A binder for this cupin domain-containing protein from Gemmatimonadota faces a mixed chemical problem. The site combines strand backbone, whose polar groups need hydrogen-bond partners, with nonpolar side chains such as I25, V35 and F37 and the charged R16, R20 and R109. The effects described here come from a structural model, so structures and outcomes alike are plausible but untested predictions.

Target: MNVIDLLDTARAIPSRGGDRPATAIAIDTPDVRVVLFRLAPGQQVPPHTSPSTVVLNVLAGQGWVVGAEGERSCRAGEVIAYAPEERHGMHAGDRELIIAATIAPRPGRVAEVAA

Starting binder, a 76-residue minibinder: NMNEEGSLLVRFDLPTKRALNKLIAQVVEIGKKYPNVKILVDELYGIYYDVTVIYKKKYEKDGKAVFALLKEIKAQ

The binder's second strand pairs with the target's backbone from G108 to V113. Its D42 forms a salt bridge with target R109, and its Y45 lies against target T23, V35 and F37. Each mutant is made from, and compared with, the best design so far.

## Mutant 1: positions 13 and 48

D13→L with Y48→N leaves computed binding about level. Binder D13 only grazes target R16 and R20, while Y48 rests on R20; neither replacement keeps a steady contact. Binder D42 gains a hydrogen bond to the target's R109 backbone, which may compensate. The starting design stays.

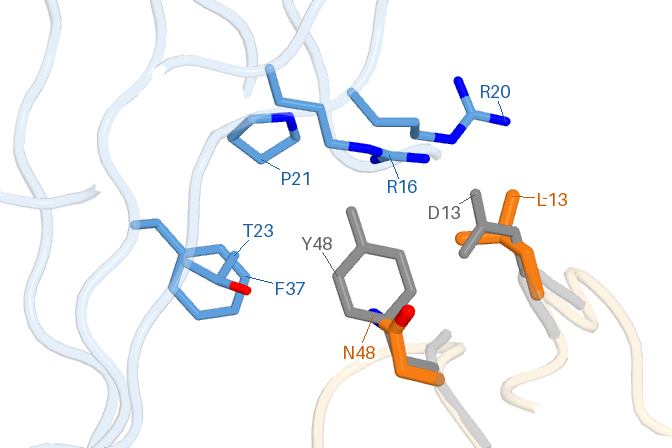
D13→L and Y48→N near target R16 and R20, with old side chains gray, new ones orange and target residues blue. Here and below, any dashes link polar atoms that lie close in one sampled model; some don't hold up in repeat predictions, and the text doesn't count them.

## Mutant 2: positions 17 and 31

Together, K17→Q and G31→M are predicted to destabilize the complex. Both lie in the binder's first helix, where K17 pairs with target E85 and G31 skims target V113. Glutamine gives up the charge and methionine adds bulk, but the mutant has no reliable pose to explain the loss.

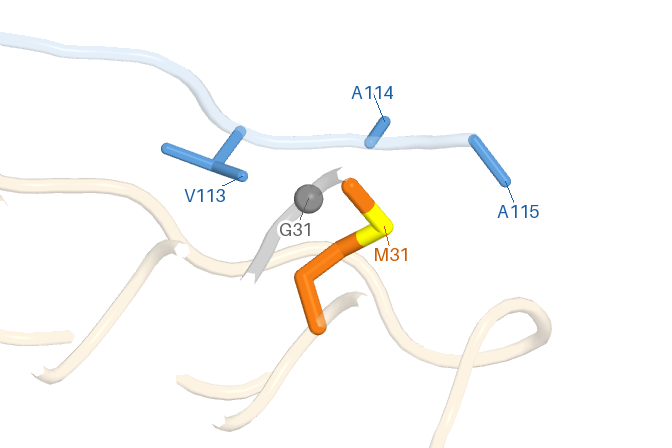
G31→M beside target V113, A114 and A115.

## Mutant 3: positions 36 and 42

N36→S plus D42→E is expected to hurt. Binder loop residue N36 hardly reaches target A115, whereas D42 bridges to R109. Glutamate keeps the charge on a longer arm, so reach may matter, although the model cannot place this binder with confidence.

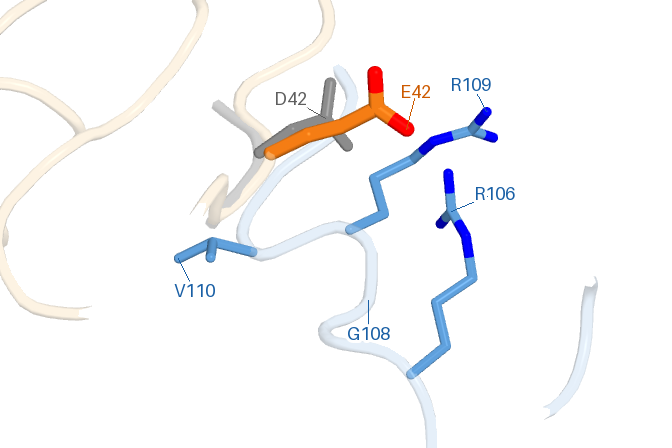
D42→E near target R106, G108 and R109.

## Mutant 4: positions 42 and 48

With D42→W and Y48→T, computed binding goes down. Tryptophan cannot form aspartate's salt bridge to target R109, and threonine offers target R20 less surface than tyrosine. Either could contribute; no dependable pose emerges.

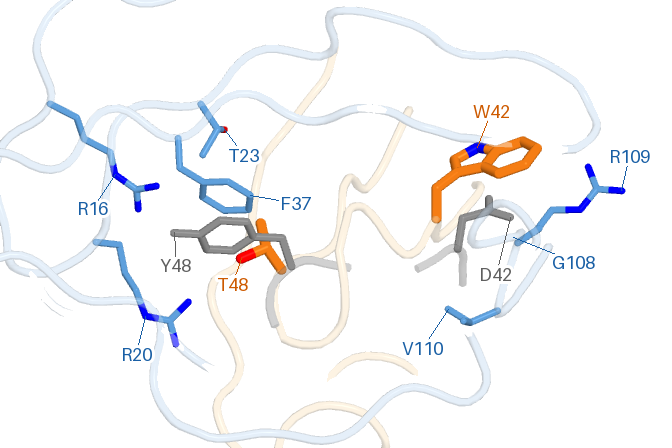
D42→W and Y48→T with target R109, R16 and R20.

## Mutant 5: positions 45 and 48

The mutant carrying Y45→E and Y48→P underperforms badly in silico. It trades a ring lying on target V35 and F37 for a charge, and puts proline, which lacks a backbone NH, into the binder's third strand. Both are plausible liabilities, but the binding geometry is uncertain.

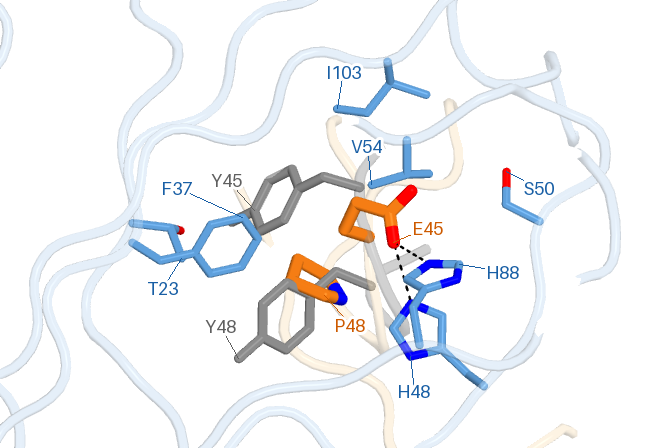
Y45→E and Y48→P near target T23, F37 and H48.

## Mutant 6: positions 20 and 46

L20→F and G46→P make no appreciable difference to predicted binding. The binder's new phenylalanine settles on target V110 and its loop proline on H48 and S50, where the old residues made only glancing contact. Binder I24 loses target A111, however, and the additions bring no net gain. The starting design remains the best so far.

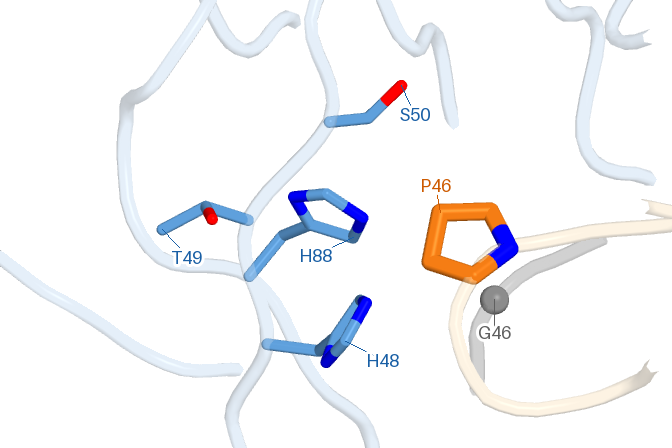
G46→P beside target H48 and S50.

## Mutant 7: positions 6 and 69

G6→R with L69→V is predicted to stabilize the complex. Neither position, in the binder's first strand and second helix respectively, touches the target steadily before or after. Binder Y45 shifts from target T23 and V35 toward H48, M90 and A101, suggesting an indirect effect that the contacts leave unexplained. Both substitutions carry forward.

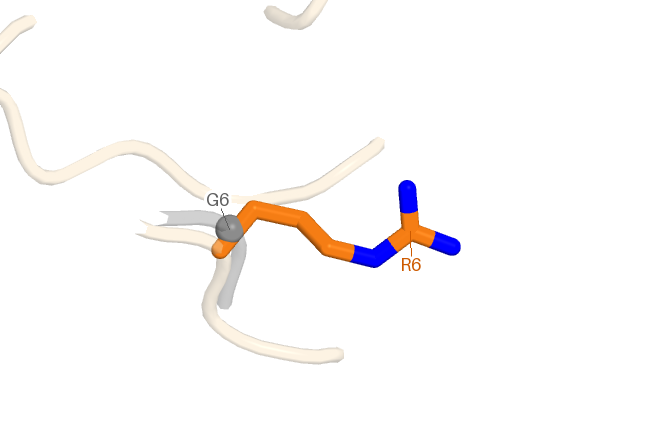
G6→R, with the old binder laid onto the new pose and no target residue close enough to draw.

## Mutant 8: position 44

Computed binding goes up with L44→Y. On the binder's second strand, leucine touches target I25 and makes a backbone hydrogen bond to R33. Tyrosine keeps both, extends over T23 and V35, and hydrogen-bonds to T23, which binder R11 releases. A ring with a polar tip seems well matched to this nonpolar patch bordered by threonine. Y44 is retained.

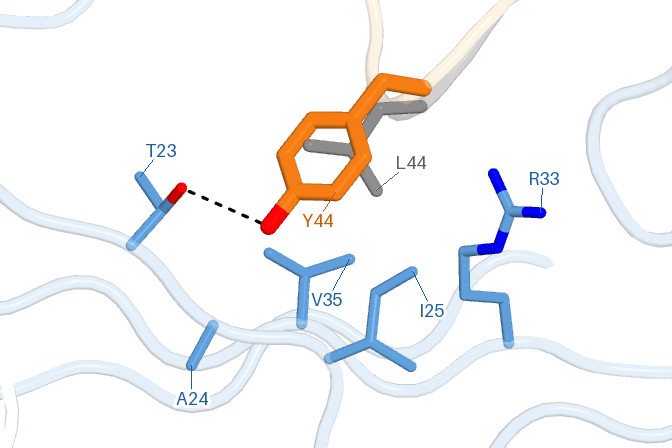
L44→Y against target T23, I25, R33 and V35.

## Mutant 9: positions 41 and 42

V41→F combined with D42→Q is predicted to bind much more weakly. Binder V41 pairs with the backbone of target V110 and A111, where a large ring might crowd the strands. Glutamine also removes the charge facing target R109. Without a credible pose, both explanations remain conjecture.

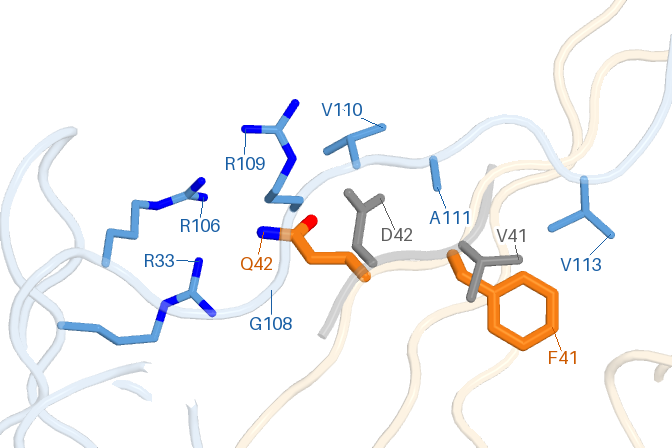
V41→F and D42→Q along target R109, V110 and A111.

## Mutant 10: position 44

Y44→E sends computed binding sharply down. The backbone bond to target R33 survives, but all side-chain contact with T23, I25 and V35 disappears. A carboxylate, costly to strip of water, is probably a poor substitute for a ring on this surface.

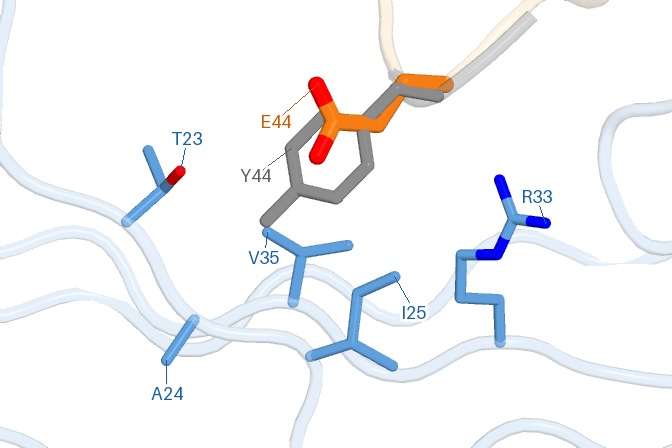
Y44→E facing target T23, I25 and V35.

## Mutant 11: position 13

D13→I is expected to hurt severely. By now, D13 on the binder's first strand forms a salt bridge with target R20. Isoleucine still touches that arginine but cannot pair with its charge. Leucine may have been tolerated in mutant 1 because that design had no such bridge to lose.

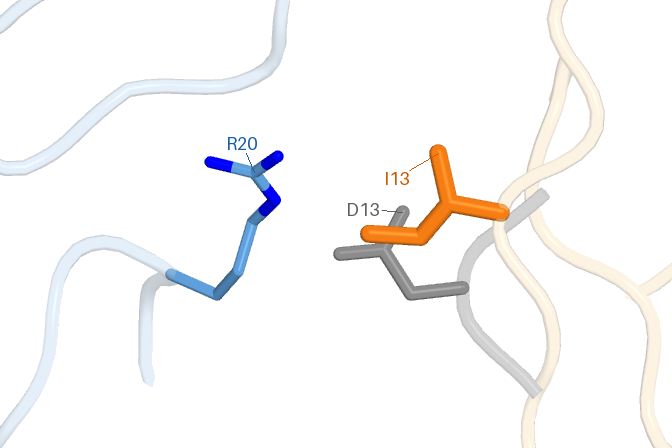
D13→I beside target R20.

## Mutant 12: positions 25 and 27

With A25→E and V27→I, the binder outperforms the best design so far in silico. In its first helix, position 25 stays clear of the target, while isoleucine packs against target V113, which valine only brushes. The extra carbon plausibly helps, though it is not tested alone. Both substitutions are kept, despite binder K38 losing touch with target E112.

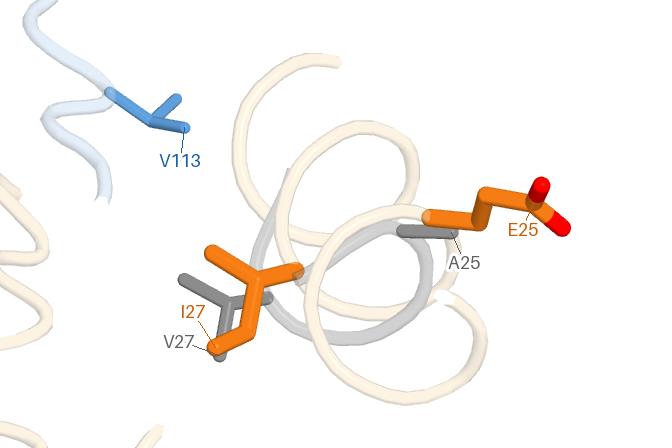
A25→E and V27→I, shown with target V113.

## Mutant 13: positions 40 and 42

L40→E and D42→Y are predicted to destabilize the complex greatly. Binder L40 lies across target R109 and E112; glutamate bridges to the first but brings like charge close to the second. Tyrosine at 42 touches target G108 and R109 but forfeits the original salt bridge. Repulsion and the relocated charge pair may both cost.

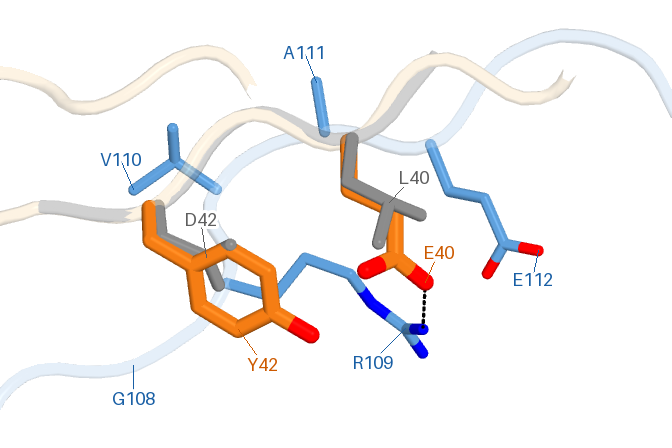
L40→E and D42→Y near target G108, R109 and E112.

## Mutant 14: positions 28 and 44

Computed binding drops steeply with V28→Q and Y44→H. Binder position 28 remains marginal to target V113. Histidine still covers target I25 and V35 but loses T23, consistent with its shorter reach. The bridge from binder D13 to target R20 also breaks, so several losses may combine.

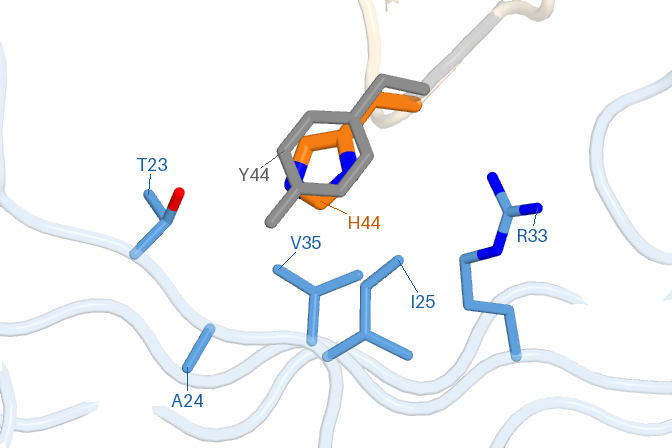
Y44→H over target T23, I25 and V35.

## Mutant 15: positions 41 and 48

V41→A together with Y48→E is expected to help. Alanine gives up packing on target V110 but preserves the backbone pairing. Glutamate exchanges tyrosine's contact with target R20 for a salt bridge to R16, and binder K38 regains target E112. Better charge matching may account for the gain, although neither substitution is isolated. Both carry forward.

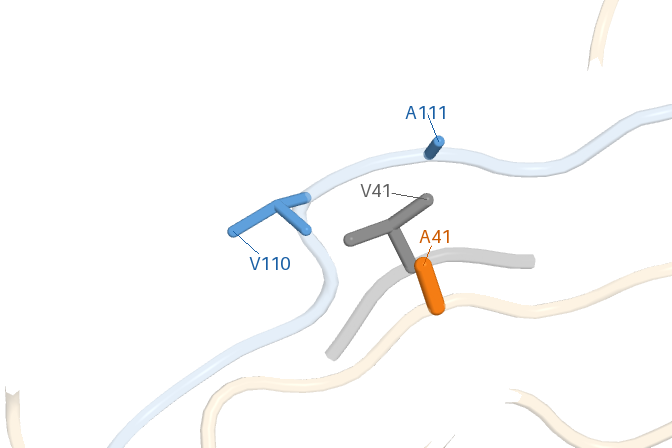
V41→A beside target V110 and A111.

## Mutant 16: position 44

The reversion Y44→L is predicted to bind more weakly. Leucine retains only the backbone bond to target R33. Binder Y45 moves onto the vacated T23 and V35, apparently without making up for the loss, so Y44 stays.

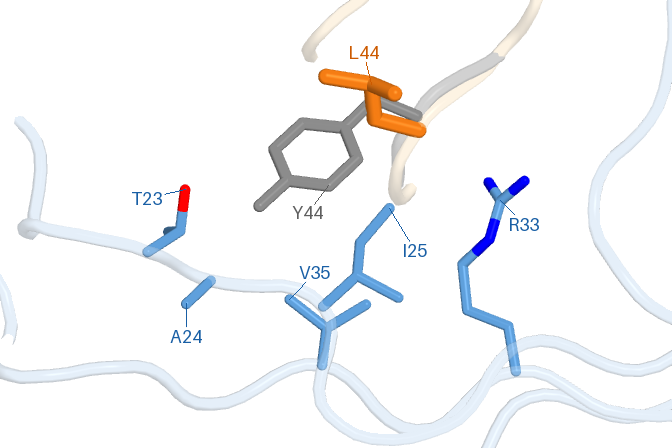
Y44→L near target T23, I25 and V35.

## The resulting design

Mutant 15 is the best overall, carrying G6→R, A25→E, V27→I, V41→A, L44→Y, Y48→E and L69→V. It is predicted to bind far more tightly than the starting binder, with a confidently modelled interface.

Final binder: NMNEERSLLVRFDLPTKRALNKLIEQIVEIGKKYPNVKILADEYYGIEYDVTVIYKKKYEKDGKAVFAVLKEIKAQ

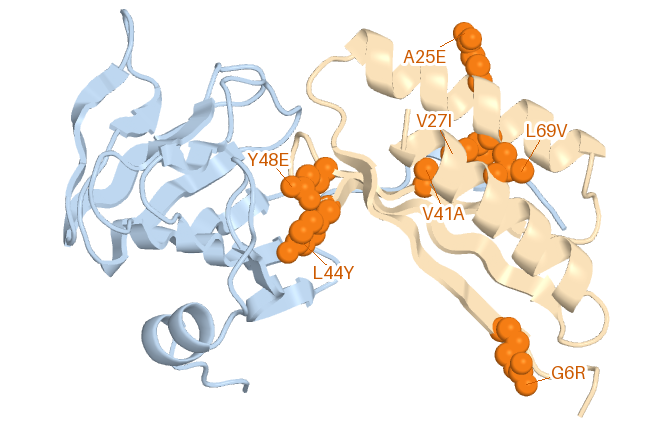
The final complex, with the target pale blue, the binder pale orange and side chains that differ from the start as orange spheres.

## What the target asks of a binder

The predictions favor a binder strand that pairs with the target's backbone through positions 39, 41 and 43, with a small side chain sufficient at 41. The clearest preference is tyrosine at 44, covering target I25 and V35 while hydrogen-bonding to T23; leucine and glutamate each do worse. Binder Y45, I47 and Y49 extend the packing to target F37, P46 and V110, and I24 and I27 meet A111 and V113.

Around this core, the model favors complementary charges: binder D13 with target R20, D42 with R109, E48 with R16, and K38 with E112. Only D13 is tested alone, though every mutant replacing D42 fares worse. The predictions argue against an acid at 44 or losing the established bridge at 13. More tentatively, from paired substitutions, they discourage acids at 40 and 45, bulk at 41 and proline at 48.